# Side-chain replacements in a nanobody designed against holo-[acyl-carrier-protein] synthase

Target, holo-[acyl-carrier-protein] synthase from Actinomycetes: MAIRVGVDVVHISRMRRLLDQQPGLRTELFTSGERRTCGERRNGVGRLAARFAAKEAVLKAFGTGIGPRMRWIDVEIVTGALGRPSVQLYGEVAAVSARRGTQEIDVSLSHTGDVAVANAVVVTSPPDRPGEEEPSCCSS

Starting nanobody, numbered sequentially along the chain: EVQLQASGGGLVQAGGSLRLSCAASRSLTGPIGMGWYRQAPGKQRELVASITRQGTITYPDSVKGRFAISRDNAENTVYLQMNSLKPEDTAVYYCNTVGGPLMEFWGQGTQVTVSS

Predicted starting complex, target first:
């Protein structure tokens, strides 16, 4: 079992400036689900910044950063019940995750003032054991 | 780190054309986007053209239809073709790129002067 971590910090004012100057980046950086969840209003940029930090953190945990065939929307931060975030992967990022034997990915996001931060944890399992034996760890 | 080298500025008569280029010291396939900005004396720096990693292009109304940004990832270069130049286009032109943590990297400016 291997545990890999990533962290990223994003200034919300930089995200706001970038999105104001280059409106096409909203659709390039964020899925439609993320844009709906974070809101169409100006006060949603903090939530978008935190999601961008989460995407970076996930890619850092894989050790790749954004690679040539990867898209930012290949990492989606999905908001579940009670606002708990989870990660959905697509495309080349999903392929990297599969090759790494990823068992679990978790993220935590927060923002306050001008700072958004996210952490990611990726847990990989060892390969299937040769000669696959049923565990008898509880023989007593 | 990315080092950006901008070139192609100069003096041109109104109605003329210039092509600016900005070469990066390494591959630009990772950045979020690239852009050209300009700053005239006494004015704030303003966006002139941008192109995203996936190729989405943005122009302000002041240059739309006259300027064209393009990108050559094999040469790590971004270009700005400027046509139908007007005296109000006179400025120092800067290229930039935006990296992963939204860090901006800026090239040296190149002077563009459009005489009437």
């Amino acid at each position: 079992m291997a545990i890999r971590v990533g962290v990223d910090v994003v200034h919300i004012s930089r995200m706001r400036r970038l999105l104001d100057q280059q409106p096409g980046l909203r659709t390039e950086l964020f899925t439609s689900g993320e844009r709906r969840t974070c809101g169409e209003r100006r006060n949603g940029v903090g939530r978008l910044a935190a999601r961008f930090a989460a995407k970076e953190a996930v890619l850092k945990a894989f050790g790749t950063g954004i690679g040539p065939r990867m898209r930012w929307i290949d990492v989606e931060i999905v908001t579940g019940a009670l606002g708990r975030p989870s990660v959905q992967l697509y495309g080349e990022v999903a392929a990297v995750s599969a090759r790494r034997g990823t068992q679990e990915i978790d993220v935590s996001l927060s923002h306050t003032g001008d700072v958004a931060v996210a952490n990611a944890v990726v847990v990989t399992s060892p390969p299937d054991r040769p000669g696959e034996e049923e565990p008898s760890c509880c023989s007593s | 780190e990315v080092q950006l080298q901008a070139s192609g500025g100069g003096l041109v008569q109104a109605g003329g054309s210039l092509r600016l280029s900005c070469a990066a010291s390494r591959s630009l396939t990772g950045p979020i986007g690239m852009g050209w900005y300009r700053q005239a004396p006494g004015k704030q720096r303003e966006l002139v053209a941008s192109i995203t990693r996936q190729g989405t292009i943005t122009y302000p109304d002041s240059v739309k239809g006259r300027f064209a940004i393009s990108r050559d990832n094999a040469e790590n270069t971004v270009y700005l073709q400027m046509n139908s130049l007007k005296p109000e286009d006179t400025a120092v032109y800067y290229c930039n790129t935006v990296g992963g943590p939204l860090m901006e990297f800026w090239g040296q400016g190149t002077q563009v002067t459009v005489s009437s």

All structures and changes in binding described here were predicted by computer, not measured.

## The CDR1 and CDR2 loops

Step 1, I32L+T52S, made predicted binding much weaker. In CDR1, Ile32 had packed against target Leu25, Phe52 and Trp72, whereas leucine exchanged Trp72 for Leu29. In CDR2, serine kept the hydrogen bond from Thr52 to target Glu28 but, lacking the methyl group, lost the packing on Leu25 and Glu28. Binder Val98 and Leu102 also lost contacts. Poorer packing was a plausible cause, though neither replacement could be blamed alone.

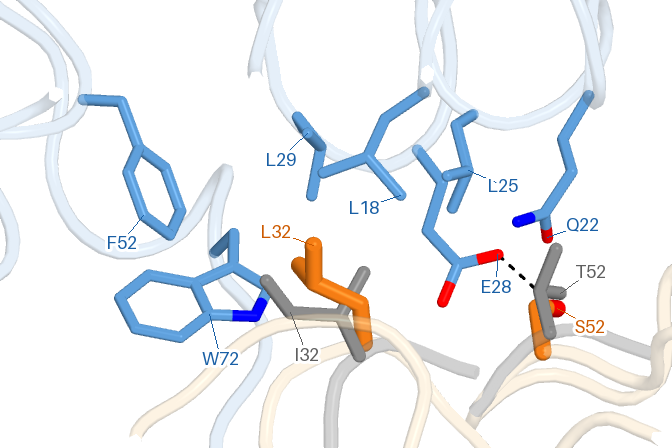
I32L+T52S near target Leu25, Glu28, Phe52 and Trp72, with old side chains in gray, new ones in orange and target residues in blue. Dashes in these pictures mark polar contacts in a single prediction; the text goes by what most predictions agree on, which may be fewer bonds.

In step 2, T58V ranked about level with the parent sequence, which was retained. Thr58 in CDR2 had only grazed target Pro23. Valine, with a methyl in place of the hydroxyl, packed against the proline ring, but to no evident benefit.

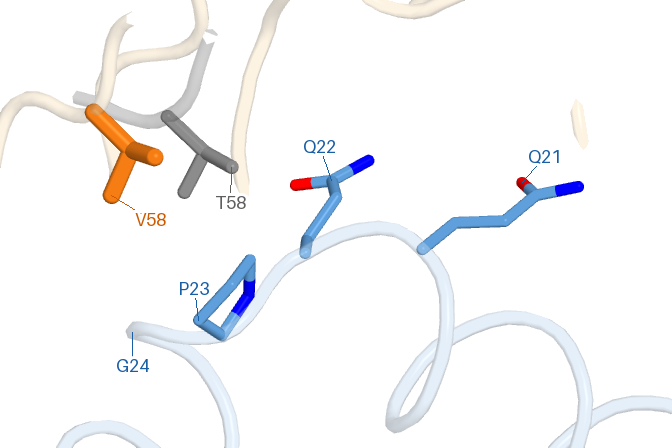
T58V beside target Gln21, Gln22, Pro23 and Gly24.

Step 3, R53V, also left predicted binding essentially unchanged and was not kept. Arg53 in CDR2 had hydrogen-bonded to the target backbone at Gly67, Pro68 and Met70, and through its own backbone to Glu28. Valine merely brushed Glu28. Contacts shifted elsewhere, with losses at binder Ile32 and Leu102 and gains that included binder Thr52 against target Gly24 and a hydrogen bond from binder Asn96 to target Gln22. The gains may have offset the losses; the arginine's bonds were apparently dispensable.

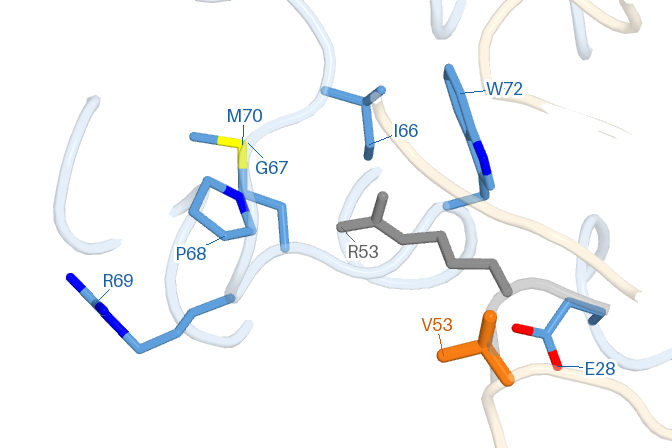
R53V with target Glu28, Trp72 and the loop from Ile66 to Met70.

Q54N, in step 4, made no appreciable difference in silico, and Gln54 stayed. Both amides at this CDR2 position packed against target Glu28 and hydrogen-bonded to it through the binder's backbone, an interaction that need not depend on side-chain length.

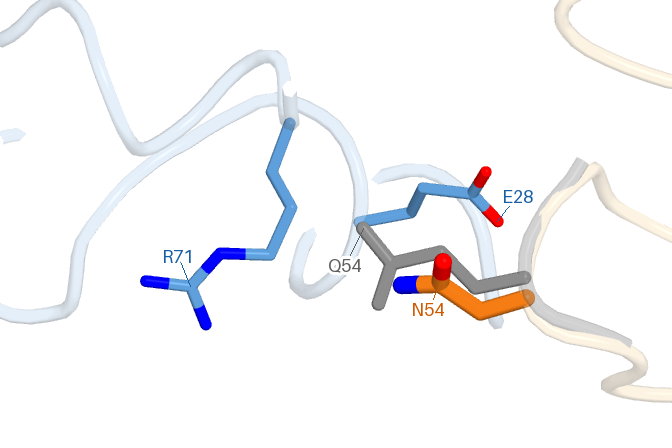
Q54N next to target Glu28 and Arg71.

Step 5 introduced R53S, and the variant ranked far worse. Serine formed a hydrogen bond to target Glu28 but, like valine, gave up the bonds to Gly67, Pro68 and Met70. The bond from binder Asn96 to target Gln22 appeared again. Since valine had lost the same bonds without penalty, the contacts did not explain the difference well.

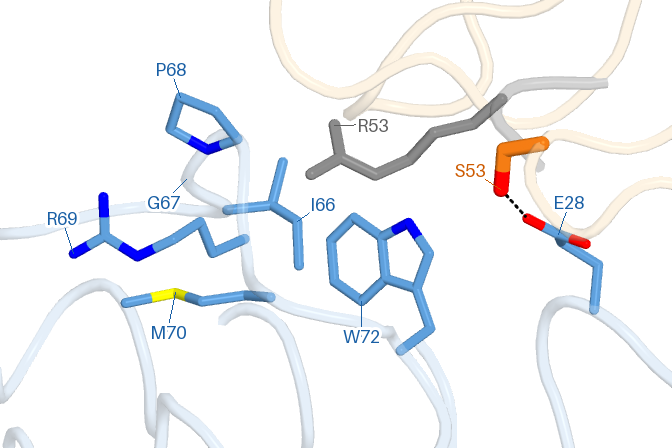
R53S with target Glu28, Trp72 and residues Ile66 to Met70.

With T58Q in step 6, predicted binding stayed about the same, as did the parent sequence. Threonine had lightly touched target Pro23, and the longer glutamine extended this to Gln22 and Gly24 without packing firmly or forming a hydrogen bond.

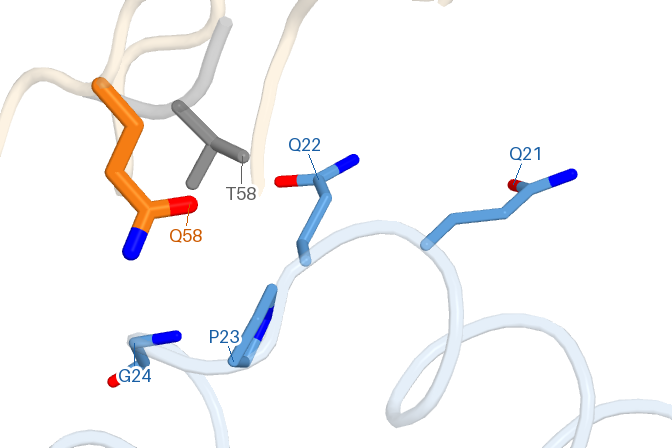
T58Q alongside target residues Gln21 to Gly24.

The T52N variant of step 7 was expected to be a weaker binder. Asparagine still packed against target Glu28, but lost the threonine's hydrogen bond to it and the contact with Leu25. Binder Ile32 and Ser50 lost packing, and the backbone bond from binder Gln54 to target Glu28 disappeared. This suggested that the compact threonine, offering both a hydroxyl and a methyl, helped to seat CDR2.

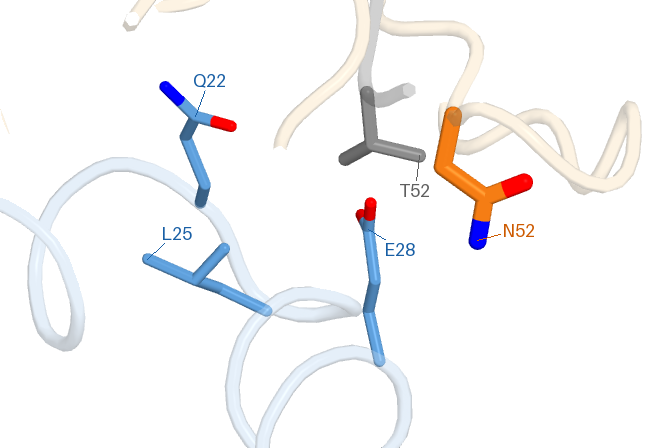
T52N among target Gln22, Leu25 and Glu28.

Step 8, T52D+R53M, underperformed severely in silico. The variant could not be placed reliably on the target, so its contacts were unknown. Aspartate would put a negative charge where Thr52 had bonded to the acidic target Glu28, and methionine could not reproduce the side-chain hydrogen bonds of Arg53. Either might have contributed.

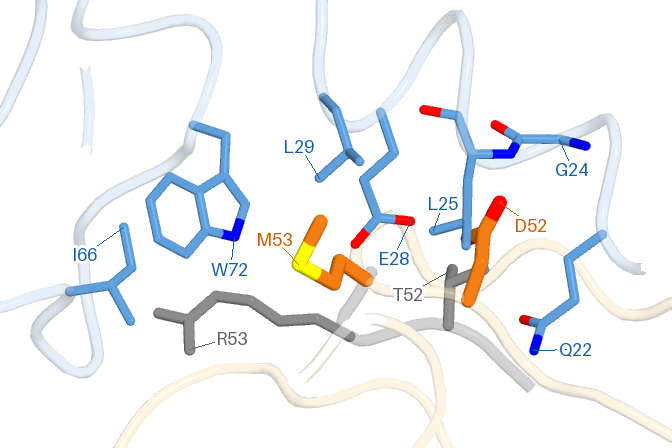
T52D+R53M laid onto the parent's pose, near target Leu25, Glu28, Ile66 and Trp72.

## CDR3 and the CDR2 edge of the interface

In step 9, R53I+L102W gave much weaker predicted binding. Leu102 in CDR3 had nestled among target Val10, Arg14, Met15, Leu18 and Phe52, a largely hydrophobic pocket. Tryptophan only skimmed Asp8, Val9 and Arg14. Isoleucine traded the hydrogen bonds of Arg53 for faint contacts with target Glu28, Ile66 and Trp72, while binder Thr56 gained a bond to Glu28. The indole may have been too large for the pocket, but its effect was not isolated.

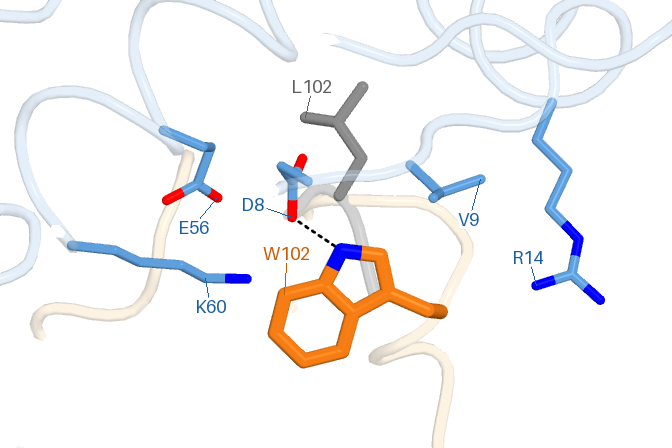
L102W near target Asp8, Val9, Arg14, Glu56 and Lys60, with the old binder laid onto the new pose.

Step 10, T56I, ranked better and became the parent sequence. Thr56 in CDR2 had scarcely reached target Glu28, whereas isoleucine packed on both Thr27 and Glu28. Binder Thr52 gained contact with target Gly24, although binder Ile32 lost target Leu25 and binder Leu102 lost target Val10. The larger nonpolar side chain probably helped by covering the carbon-rich parts of these polar helix residues.

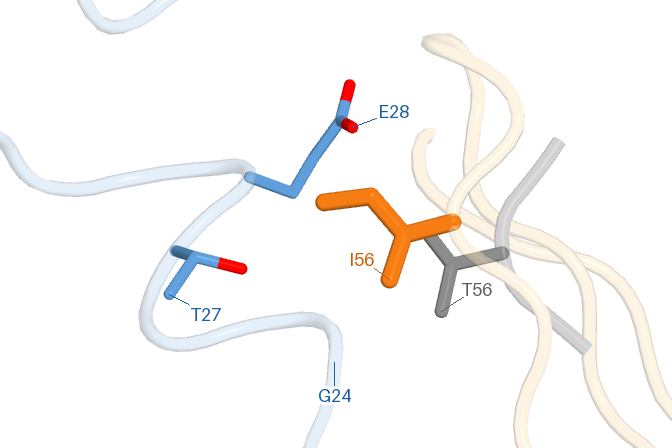
T56I facing target Gly24, Thr27 and Glu28.

Predicted binding was far weaker after I56P+P101W in step 11. Proline had no stable target contact, forfeiting the packing of Ile56 on Thr27 and Glu28. In CDR3, Pro101 had just touched target Arg14 and Glu56, and tryptophan instead lay against Glu56, Lys60 and Gly65. Binder Ile32 regained target Leu25, but framework Tyr37 lost a hydrogen bond to target Gln22. The added aromatic surface did not rescue the pair, and the two effects could not be separated.

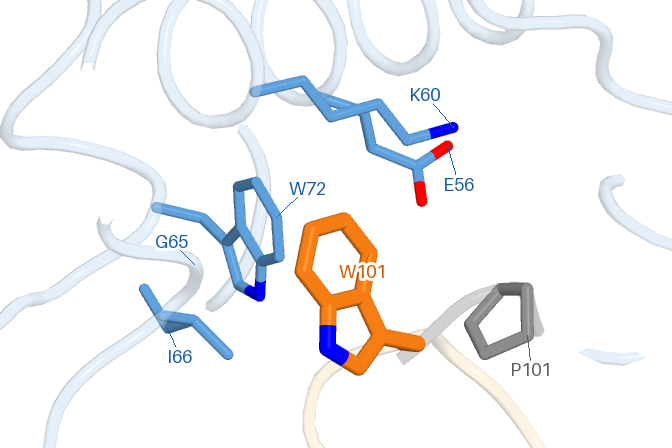
P101W with target Glu56, Lys60, Gly65, Ile66 and Trp72.

Step 12, T58D+P101L, outperformed the parent sequence in silico, and both replacements were carried forward. Thr58 by then packed on target Pro23. Aspartate kept that contact, added Gln22 and hydrogen-bonded to the backbone of Gly24, as neither valine nor glutamine had done. Leu101 turned the proline's glancing contacts into a hydrogen bond between its backbone and target Arg14, perhaps aided by a less constrained main chain. Binder Tyr37 gained a bond to target Gln21, while binder Thr52 left Gly24. The credit belonged to the pair.

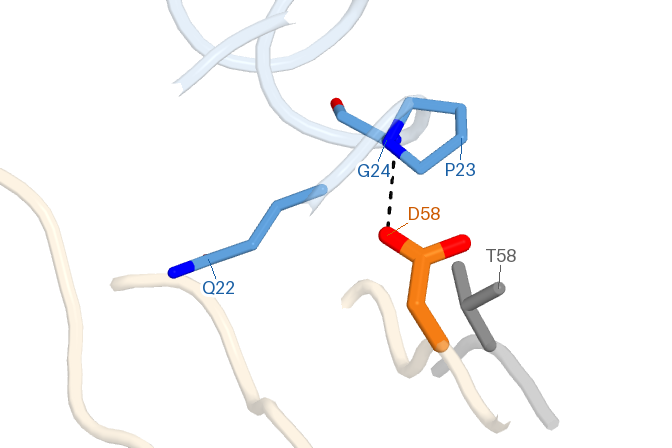
T58D beside target Gln22, Pro23 and Gly24.

I56S, in step 13, ranked far worse. In the parent sequence, Ile56 covered target Gly24, Thr27 and Glu28, but serine made only marginal contact with Gly24 and Glu28. Binder residues 52, 53 and 101 gained contacts, while binder Ile32, Arg53 and Asp58 lost theirs with target Trp72, Pro68 and Pro23, respectively. Together with step 10, this single replacement supported a preference for nonpolar bulk at position 56.

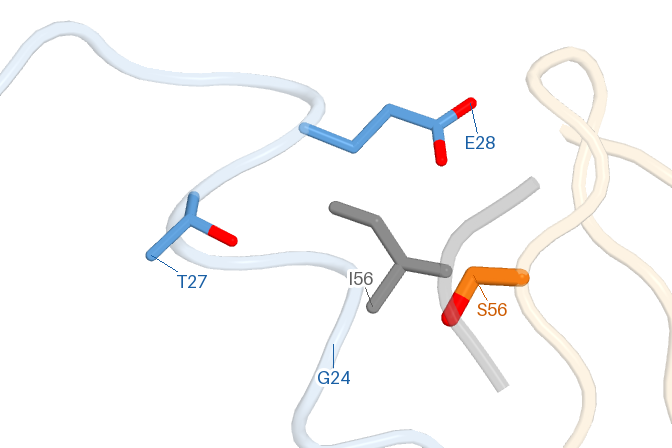
I56S facing target Gly24, Thr27 and Glu28.

Step 14 combined S50T+Q54L and weakened predicted binding. Threonine packed on target Gln22 just as Ser50 had in CDR2. Leucine preserved the backbone bond from position 54 to target Glu28 and the packing on Glu28 and Arg71. Only the hydrogen bond from binder Tyr37 to target Gln21 was lost, so the contacts at the replaced positions offered no explanation.

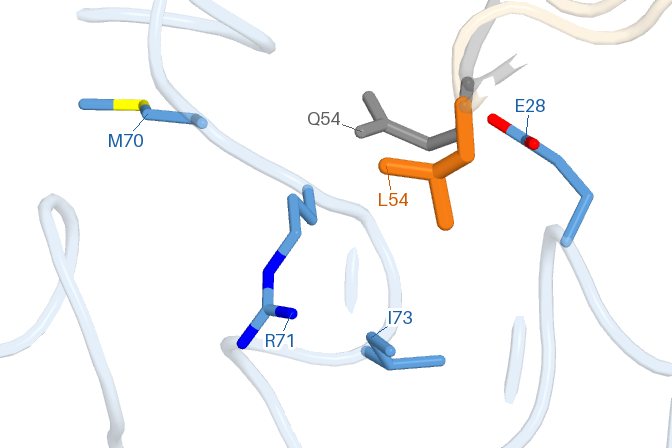
Q54L near target Glu28, Met70, Arg71 and Ile73.

The L102R variant of step 15 was expected to be a much weaker binder. Arginine abandoned the leucine's contacts with target Val10, Arg14, Met15, Leu18 and Phe52, forming instead a salt bridge with Asp8 and a hydrogen bond to the backbone of Val9. Binder Leu101 took over Met15, Leu18 and Phe52, and binder Tyr37 lost its bond to target Gln21. Neither the new polar contacts nor the neighboring leucine seemed able to substitute for Leu102 in the pocket.

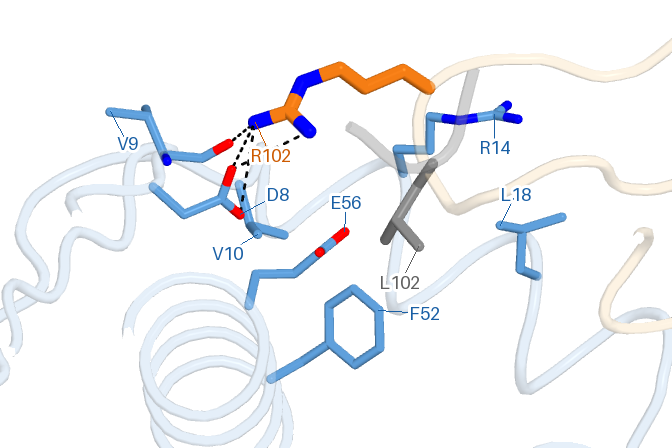
L102R with target Asp8, Val9, Val10, Arg14, Leu18 and Phe52.

## CDR2 and its neighboring loops

In step 16, G33S+R53K made predicted binding stronger, and the pair entered the parent sequence. Gly33 in CDR1 had made no consistent target contact, whereas serine hydrogen-bonded to target Gln22. Lysine retained the arginine's bonds to the target backbone at Gly67, Pro68 and Met70 and also packed against Ile66 and Trp72. Its amine could serve the backbone carbonyls while its carbon chain met the hydrophobic side chains. Both replacements added contacts, and neither was tested alone.

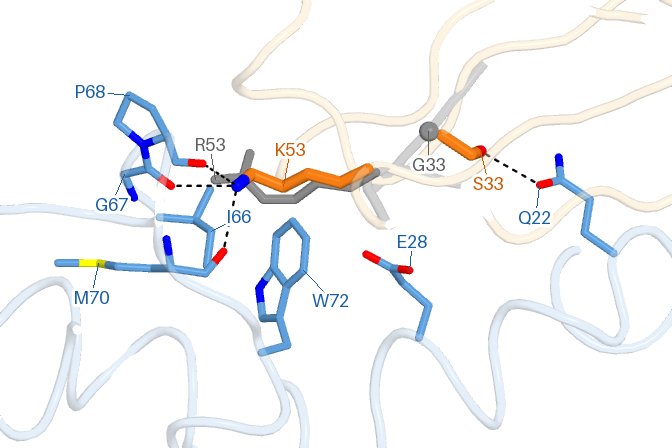
G33S+R53K with target Gln22, Ile66, Gly67, Pro68, Met70 and Trp72.

Step 17, T52K+L102Y, ranked far worse. No dependable binding pose emerged. The variant lacked both Thr52, which had bonded to target Glu28, and Leu102, which had filled the pocket by target Met15, Leu18 and Phe52. Lysine could in principle pair with the glutamate, but both new side chains were larger and either might have caused crowding.

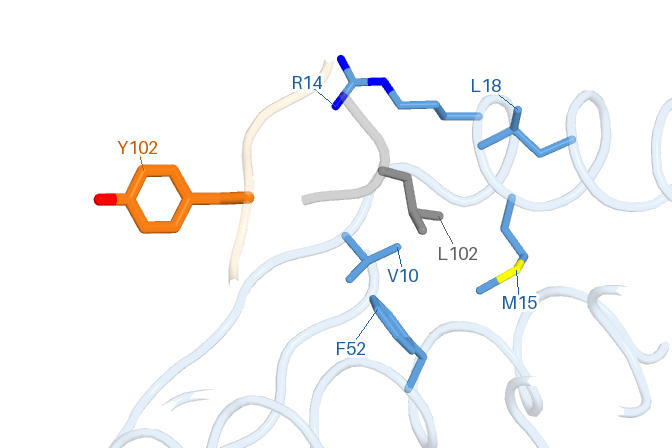
L102Y laid onto the parent's pose, among target Val10, Arg14, Met15, Leu18 and Phe52.

S50Y+Q54Y, in step 18, underperformed in silico and was not kept. Tyr50 preserved the serine's packing on target Gln22 and added packing and a hydrogen bond at the backbone of Gly24. Tyr54 kept the glutamine's contacts with target Glu28 and Arg71, packed on Met70 and bonded to its backbone. However, binder Ile32 lost target Phe52, framework Leu47 lost target Gln22, and binder Lys53 lost its bond to target Pro68. The rings may have made their contacts at the expense of the surrounding fit.

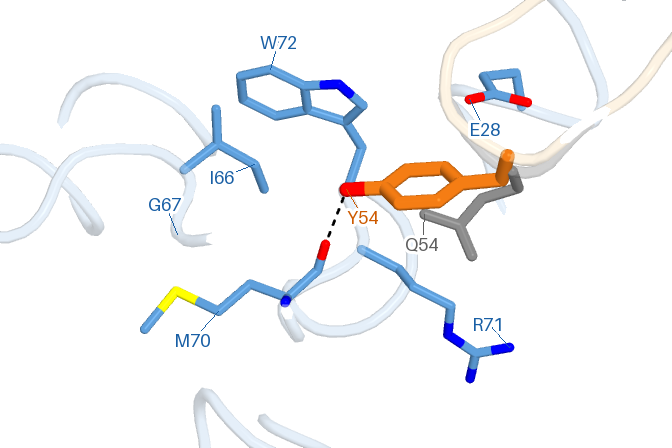
Q54Y near target Glu28, Ile66, Gly67, Met70, Arg71 and Trp72.

## The interface as a whole

The best design came from step 16 and carried G33S+R53K+T56I+T58D+P101L. It ranked far better than the starting nanobody, and its interface was predicted with confidence.

Final sequence: EVQLQASGGGLVQAGGSLRLSCAASRSLTGPISMGWYRQAPGKQRELVASITKQGIIDYPDSVKGRFAISRDNAENTVYLQMNSLKPEDTAVYYCNTVGGLLMEFWGQGTQVTVSS

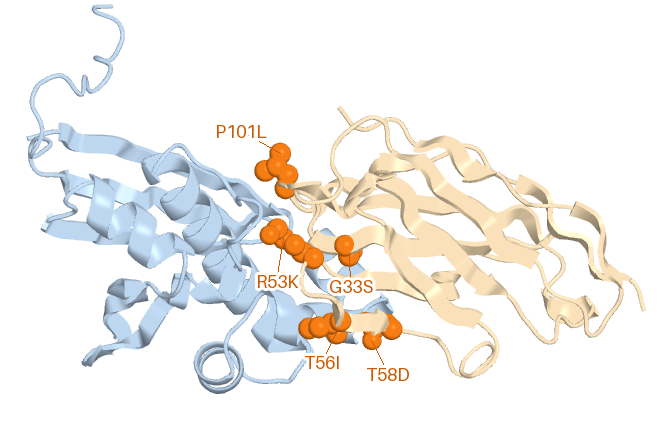
The final complex, with the target in pale blue, the binder in pale orange and side chains that differ from the start as orange spheres.

On the CDR3 side, the predictions favored leucine at binder position 102, in the pocket formed by target Val10, Arg14, Met15, Leu18 and Phe52. Beside it, binder Val98 packed on target Leu18 and binder Glu104 formed a salt bridge with target Arg17, although neither was varied. In CDR2, they favored a small, hydroxyl-bearing threonine at position 52 against target Glu28, and a nonpolar isoleucine at 56 over Gly24, Thr27 and Glu28. Binder Ile32 rested on target Phe52 and Trp72.

Around these positions, the favored residues mostly supplied hydrogen bonds: binder Ser33 and Tyr37 to the target's Gln21–Gln22 segment, Asp58 to target Gly24, Lys53 to the target's Gly67–Met70 loop, and the backbones of Gln54 and Leu101 to target Glu28 and Arg14. Support for Ser33, Lys53, Asp58 and Leu101 came only from paired replacements.

The predictions most clearly disfavored arginine at binder position 102, asparagine at 52, and serine at 53 or 56. Less certainly, because the replacements were paired, they argued against aromatic rings at 102, charges at 52, proline at 56, and enlarging position 50 while also changing 54. Overall, they favored snug aliphatic packing backed by well-placed hydrogen bonds, rather than new contacts that displaced existing ones.